# Designing a nanobody against a fungal TUDOR domain protein

The target is the hypervirulence associated protein TUDOR domain-containing protein from Pleosporaceae.

Target sequence: MARPKTPVNAKAQSKYAKGDRVWVFYDVEWELGTVNGPGGSSESSGRYEVARDADKPNPLVFDTSNIRKK

Starting nanobody, numbered sequentially along the chain: QVQLQESGGGLVQAGGSLRLSCAASGRTFSINAMGWFRQAPGKEREFVAAINFITNRTYDADSVKGRFAISRDNAKNTVYLQMNSLKPEDTAVYYCAASLVFFVGPKERYYDYWGQGTQVTVSS

Here is the predicted structure of the unmutated complex.
């Protein structure tokens, strides 16, 4: 299954801060959200908890390969 | 930490079926997905199948599509791999893997915990 293109002007980066507006690859498409913070311990490095606009009460943890700066 | 234990491997004739199980224990509340990889002697470990615990979406490698099916027991932290129409090329050590991140996919980097593996041997 081919992944849809990243949104226009979305930029890959390795670090994010709380409050950053991002795109995350949820299931089959990129969705907007806000970074809540790191996604766990040191073994989860490169992971961030993101609250998607479509489901703000239920944040999920994403690997940075699936996050892009808006 | 999470511990994974595979079971159900063994010897089976070509055309036969086998069901693998993987039980997760420990801090299982953090698991968002589980999957299976396999490694034949002298080859790179390859993705077989995965299931996302949030969406219940499943992913299958092209080489097993239509023959293998991953599933989970929602009441348990256990996933299964139903393997049908087995071929000698399916002979490998099968590894269970668990992911702490939402997305599942074929890359090993998404999986944080691994089992010790179970041998599947398909005779011609």
């Amino acid at each position: 299954m081919a992944r849809p293109k990243t949104p226009v002007n979305a930029k890959a980066q390795s670090k994010y801060a709380k409050g950053d507006r991002v795109w995350v690859f949820y299931d089959v498409e990129w969705e907007l959200g806000t970074v809540n913070g790191p996604g766990g311990s040191s073994e989860s490095s490169g992971r961030y908890e993101v609250a998607r606009d479509a489901d703000k009460p239920n944040p999920l943890v994403f690997d940075t390969s699936n996050i892009r700066k808006k | 930490q999470v511990q994974l234990q595979e079971s159900g491997g063994g010897l089976v004739q070509a055309g036969g079926s086998l069901r693998l199980s993987c039980a997760a224990s420990g801090r299982t509340f953090s698991i968002n997905a589980m999957g299976w990889f396999r490694q034949a002697p002298g080859k790179e470990r390859e993705f077989v199948a995965a299931i996302n615990f949030i969406t219940n979406r499943t992913y299958d490698a092209d080489s097993v599509k239509g023959r293998f099916a991953i599933s989970r027991d929602n009441a348990k932290n256990t996933v299964y791999l139903q393997m049908n129409s087995l071929k000698p090329e399916d002979t490998a050590v099968y590894y269970c893997a668990a992911s702490l991140v939402f997305f599942v996919g074929p890359k090993e980097r998404y999986y944080d915990y691994w089992g010790q593996g179970t041998q599947v041997t398909v005779s011609s």

Every structure and binding effect described here is predicted by computation, not measured.

## Step 1: Phe102 to His, Tyr113 to Ile

Problem: In the binder's CDR3, Phe102 packs against target Tyr26, Leu60 and Phe62 and pairs backbones with Val61. Binder Tyr113 has no steady contact. How do His and Ile fare?

Solution: The predicted effect is positive, and this becomes the parent sequence. His102 keeps those contacts and adds a hydrogen bond to the backbone of target Tyr26, while binder Thr55 and Val101 gain packing. Ile113 makes no steady contact, so histidine's polar ring is the likelier contributor.

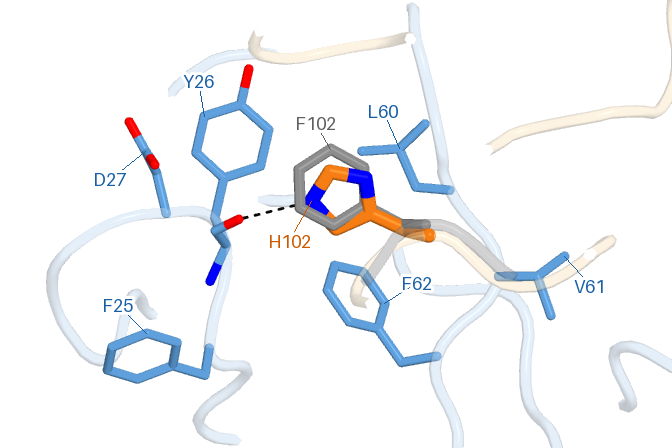
Phe102 to His near target Tyr26, Leu60 and Phe62, with the old side chain gray, the new one orange and target residues blue. Only one of the repeated predictions is pictured each time, with dashes for its possible hydrogen bonds; some don't hold up in repeat predictions, and the text doesn't count them.

## Step 2: Phe103 to Pro, Pro106 to Arg

Problem: Binder Phe103 grazes target Asn66, and its CDR3 neighbor Pro106 has no lasting contact. What follows from Pro at 103 and Arg at 106?

Solution: The variant ranks far worse, with no reliable binding pose. Proline restricts the backbone, so relocating it may reshape the loop.

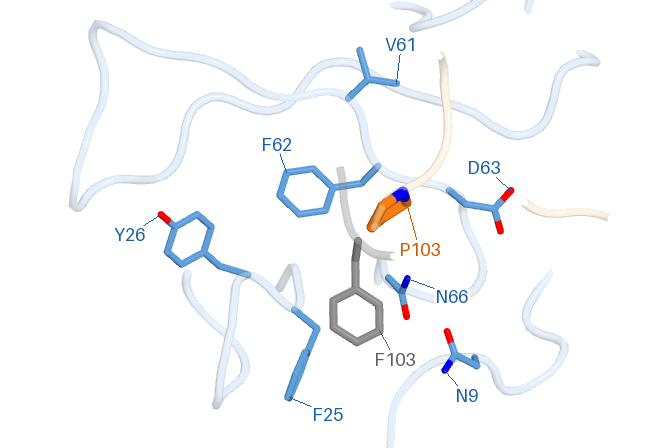
Phe103 to Pro, overlaid on the parent pose near target Phe25 and Asn66.

## Step 3: Arg57 to Tyr, Arg109 to Tyr

Problem: Binder Arg57, in CDR2, forms a salt bridge with target Asp27. Binder Arg109, in CDR3, bridges to target Asp63 and hydrogen-bonds with Arg47 and Ser65. What do two tyrosines do?

Solution: The predicted effect is strongly negative, and the docking becomes uncertain. Neutral tyrosine can form neither salt bridge, a plausible cause.

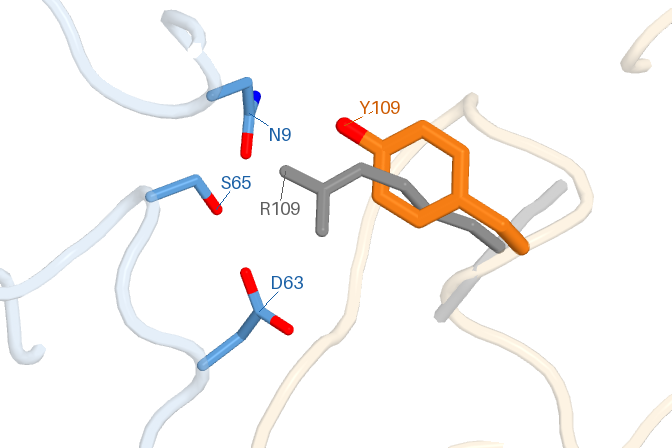
Arg109 to Tyr, overlaid on the parent pose beside target Asp63 and Ser65.

## Step 4: Ile54 to Asn, Arg57 to Lys

Problem: In CDR2, binder Ile54 rests on target Tyr26 and Leu60, while binder Arg57 pairs with target Asp27. How do Asn and Lys compare?

Solution: This pair ranks better and is carried forward. Asn54 still packs on target Leu60 and gains a backbone hydrogen bond with Tyr26, while Lys57 preserves the salt bridge. The added bond may help, though neither mutation is tested alone.

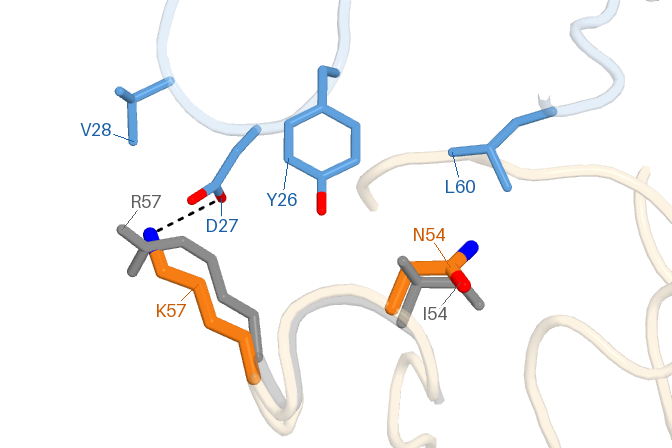
Ile54 to Asn and Arg57 to Lys, with target Tyr26, Asp27 and Leu60.

## Step 5: Val101 to Thr, Tyr110 to Lys

Problem: Binder Val101 nestles against target Arg47, Val61, Phe62 and Asp63. Binder Tyr110 lies on target Asp63 and hydrogen-bonds to Ser65. What happens with Thr and Lys in these CDR3 positions?

Solution: The design ranks far worse and cannot be placed with confidence. Threonine has valine's shape but brings a hydroxyl into a packed site, and lysine lacks tyrosine's flat ring. Either could be responsible.

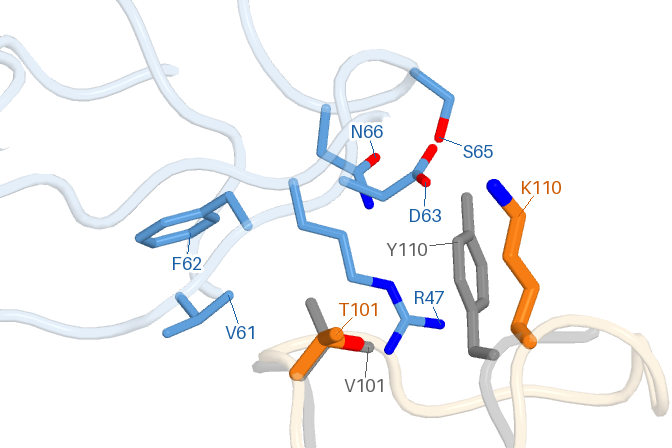
Val101 to Thr and Tyr110 to Lys, overlaid on the parent pose near target Val61, Asp63 and Ser65.

## Step 6: Arg109 to Ser, Asp112 to Gly

Problem: Binder Arg109 forms a salt bridge with target Asp63, and binder Asp112, also in CDR3, forms one with target Arg47. How does the design respond to Ser and Gly?

Solution: No dependable complex emerges, and the predicted effect is strongly negative. Both charge pairs are removed, which probably leaves the loop poorly anchored.

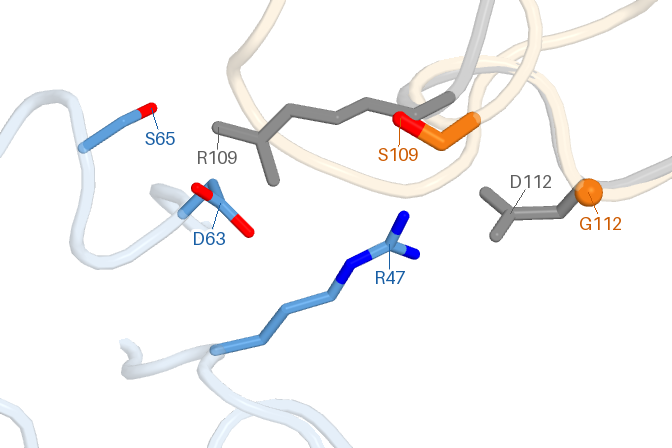
Arg109 to Ser and Asp112 to Gly, overlaid on the parent pose with target Arg47 and Asp63.

## Step 7: Asn32 to Leu, Leu100 to Val

Problem: Binder Asn32, in CDR1, brushes target Leu60, and binder Leu100, in CDR3, brushes target Val61. What do Leu and Val bring?

Solution: They rank far worse, leaving the pose unresolved. Such faint contacts do not explain this; the original residues may support the loops' shape.

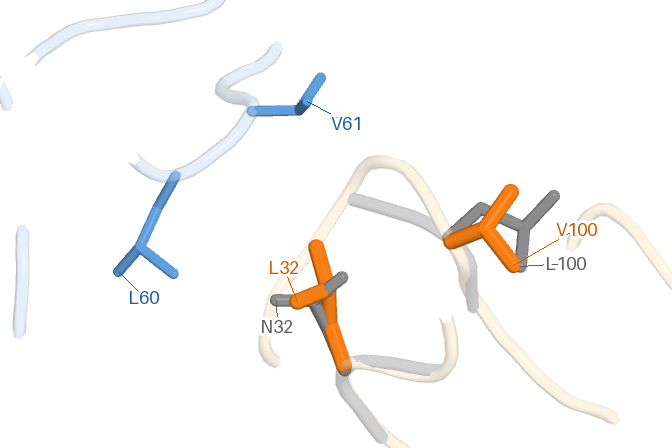
Asn32 to Leu and Leu100 to Val, overlaid on the parent pose near target Leu60 and Val61.

## Step 8: Thr55 to Arg, Tyr110 to Lys

Problem: Binder Thr55, in CDR2, packs against target Tyr26 and Asp27, and binder Tyr110 meets target Asp63 and Ser65. What is the effect of Arg and Lys near these aspartates?

Solution: The predicted effect is strongly negative, with no convincing pose. A nearby opposite charge may not compensate for lost fit. Lys110 is shared with step 5, making it a suspect.

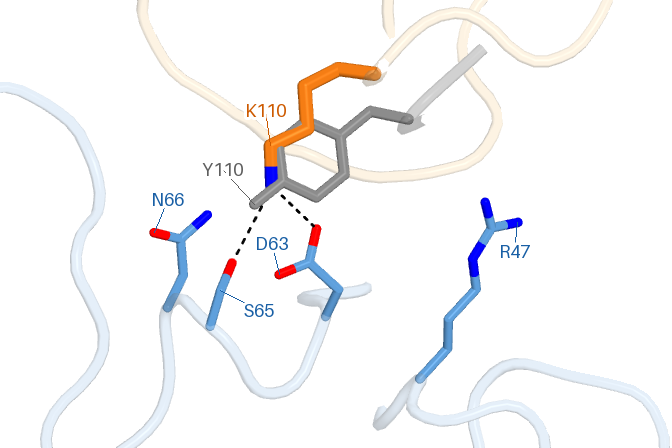
Tyr110 to Lys beside target Asp63 and Ser65.

## Step 9: Val101 to Trp, Asp112 to Trp

Problem: Binder Val101 sits on the target's Val61 to Asp63 strand, and binder Asp112 pairs with target Arg47. How does tryptophan do at both?

Solution: It ranks far worse, and no clear binding mode appears. The large ring may crowd position 101, and it cannot supply the charge at 112.

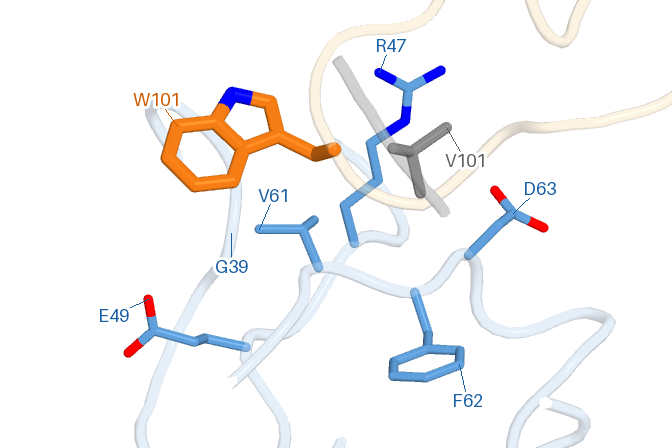
Val101 to Trp, overlaid on the parent pose among target Arg47, Val61 and Asp63.

## Step 10: Ser30 to Arg, Gly105 to Glu

Problem: Neither binder Ser30, in CDR1, nor Gly105, in CDR3, touches the target steadily. What changes with Arg and Glu?

Solution: The predicted effect is positive, giving a new parent sequence. Arg30 packs on target Leu60, and Glu105 just reaches target Met1 and Arg3. Longer side chains may extend the interface's edge without disturbing its center.

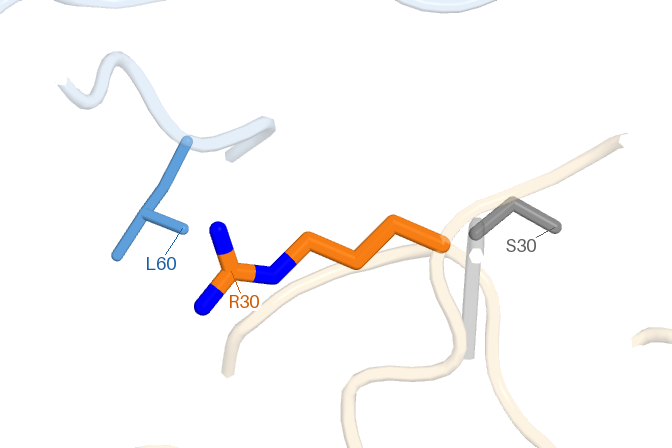
Ser30 to Arg beside target Leu60.

## Step 11: Leu100 to Arg, Lys107 to Arg

Problem: Binder Leu100 lightly touches target Val61, while Lys107, also in CDR3, has no steady partner. How do two arginines fare?

Solution: The variant ranks far worse. Arg100 hydrogen-bonds to target Tyr26 and forms a salt bridge with Asp27, and Arg107 bonds to the backbone of target Gly39. However, binder Val101 loses its packing on target Val61 and Asp63, suggesting that the new bonds come with a less favorable pose.

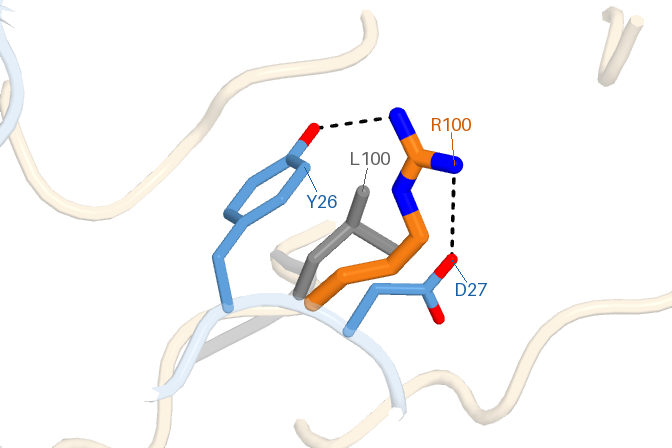
Leu100 to Arg near target Tyr26 and Asp27, with the old binder overlaid on the new pose.

## Step 12: Arg30 to Lys, Val101 to Glu

Problem: Binder Arg30 leans on target Leu60, and binder Val101 packs between target Arg47 and the Val61 to Asp63 strand. What results from Lys and Glu?

Solution: The predicted effect is strongly negative, and the placement is unreliable. Glu101 is the likelier cause, since it would put a negative charge against nonpolar residues and target Asp63.

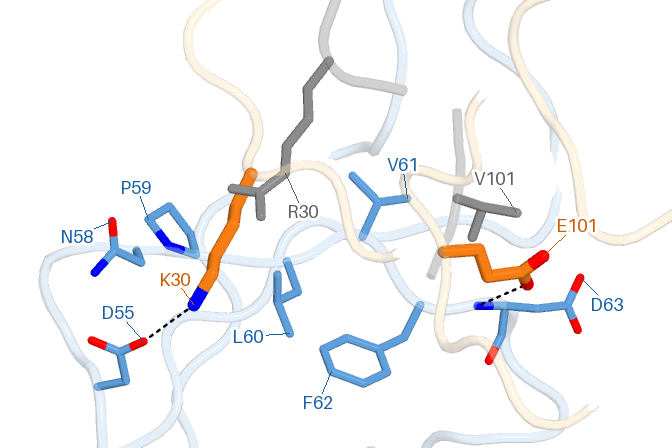
Val101 to Glu and Arg30 to Lys, with target Leu60, Val61 and Asp63.

## Step 13: Arg30 to Asp, Asp112 to Ser

Problem: Binder Arg30 contacts target Leu60, and binder Asp112 bridges to target Arg47. Where do Asp at 30 and Ser at 112 leave the design?

Solution: It ranks far worse, without a trustworthy pose. Short Asp30 may not reach the leucine, and Ser112 cannot form the salt bridge.

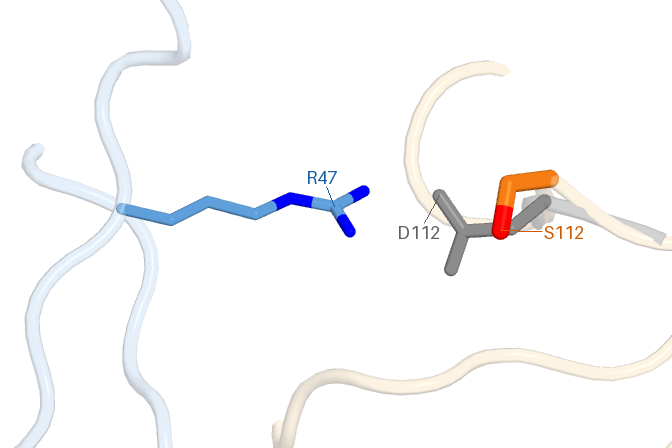
Asp112 to Ser, overlaid on the parent pose opposite target Arg47.

## Step 14: Asn54 to Gly, Val104 to Thr

Problem: Binder Asn54 bonds with target Tyr26 and packs on Leu60. Binder Val104, in CDR3, rests on target Phe25 and Asp27. How do Gly and Thr compare?

Solution: The predicted effect is negative. Gly54 retains the backbone hydrogen bond but loses the leucine contact, while Thr104 keeps valine's partners. The lost packing or threonine's polarity could explain the decline.

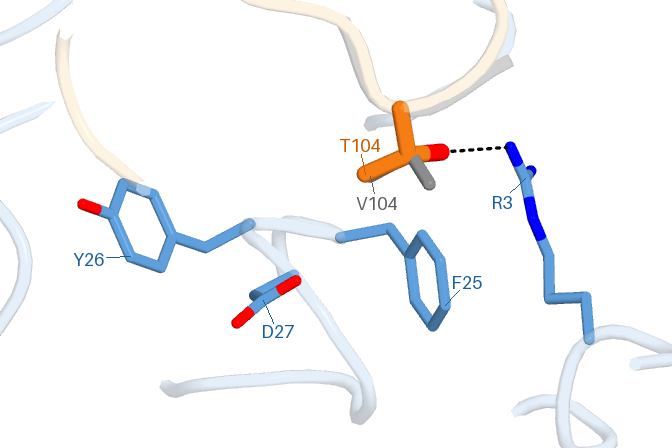
Val104 to Thr near target Phe25 and Asp27.

## Step 15: Val104 to Arg, Asp112 to Ile

Problem: Binder Val104 lies against target Phe25 and Asp27, and binder Asp112 pairs with target Arg47. What do Arg and Ile do here?

Solution: They rank far worse, and the complex is poorly defined. Ile112 removes the salt bridge, and Arg104 may be too long for its site.

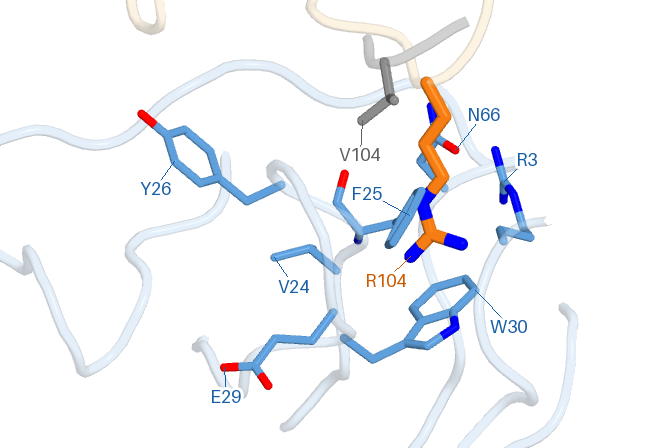
Val104 to Arg, overlaid on the parent pose near target Phe25 and Tyr26.

## Step 16: Val104 to Phe, Asp112 to Leu

Problem: The same binder residues, facing target Phe25 and Arg47 respectively, now become Phe and Leu. How does this nonpolar pair perform?

Solution: The predicted effect is strongly negative, again with uncertain docking. The missing charge at 112 could account for it, so Phe104 cannot be judged separately.

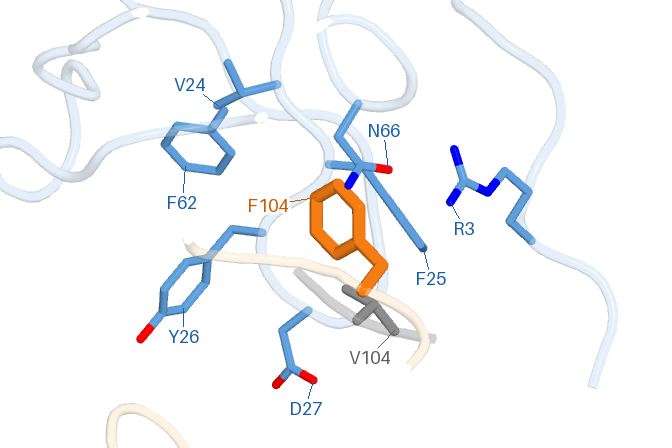
Val104 to Phe, overlaid on the parent pose by target Phe25 and Asp27.

## Step 17: His102 to Phe, Val104 to Ile

Problem: Binder His102 bonds to the backbone of target Tyr26 and packs on Tyr26, Leu60 and Phe62. Binder Val104 touches target Phe25 and Asp27. What follows from Phe and Ile?

Solution: This variant ranks far worse. Phe102 loses the Tyr26 hydrogen bond and the Leu60 contact, although Ile104 adds packing on target Tyr26. Together with step 1, this suggests that histidine's bond matters.

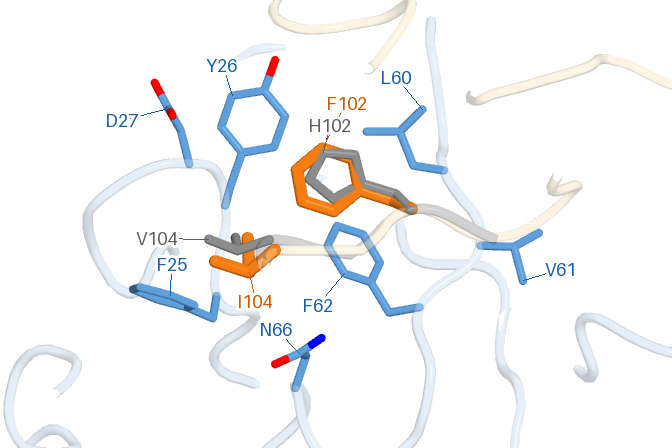
His102 to Phe and Val104 to Ile, with target Phe25, Tyr26 and Phe62.

## Step 18: Lys57 to Arg, His102 to Tyr

Problem: Binder Lys57 pairs with target Asp27, and binder His102 bonds to the backbone of target Tyr26. How do Arg and Tyr fare?

Solution: The predicted effect is strongly negative. Arg57 keeps the salt bridge, but Tyr102 bonds to the backbone of target Asp27 instead. Binder Asn54 loses its hold on target Tyr26 and Leu60, and binder Thr55 loses Tyr26. The longer tyrosine may displace CDR2.

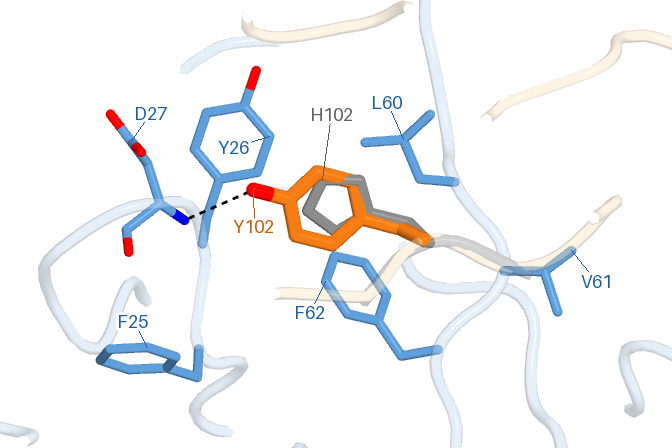
His102 to Tyr among target Tyr26, Asp27 and Leu60.

## The resulting design

The best design comes from step 10 and carries Ser30 to Arg, Ile54 to Asn, Arg57 to Lys, Phe102 to His, Gly105 to Glu and Tyr113 to Ile. It ranks far better than the start, with a confidently predicted interface.

Final sequence: QVQLQESGGGLVQAGGSLRLSCAASGRTFRINAMGWFRQAPGKEREFVAAINFNTNKTYDADSVKGRFAISRDNAKNTVYLQMNSLKPEDTAVYYCAASLVHFVEPKERYYDIWGQGTQVTVSS

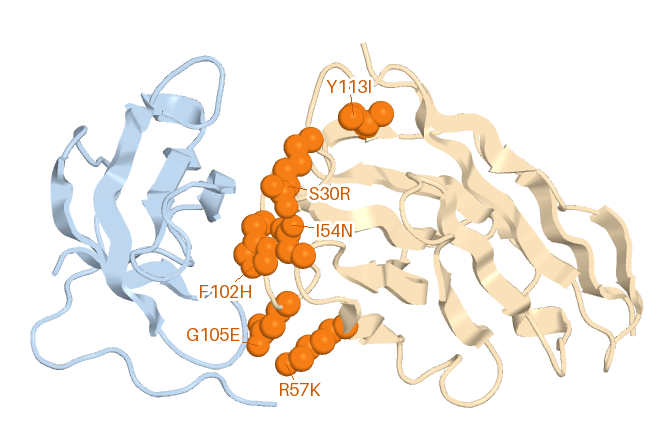
The final complex, with the target pale blue, the binder pale orange and changed side chains as orange spheres.

## What this target wants

The predictions favor a CDR3 laid along the target's Val61 to Asp63 strand, with compact, nonpolar valines at binder positions 101 and 104. At 102 they favor histidine, which both packs and reaches the backbone of target Tyr26.

Around that center, they favor three salt bridges: binder Lys57 to target Asp27, binder Arg109 to target Asp63, and binder Asp112 to target Arg47. Binder Tyr110 supplies a ring against target Asp63 and a bond to Ser65. Binder Arg30, Asn54 and Thr55 cover target Leu60 and Tyr26.

Since mutations come in pairs, individual preferences remain inferences. Still, the predictions argue against removing those charges, putting polar or bulky residues at 101, using larger rings at 102, or disturbing Leu100 and the loop's proline placement.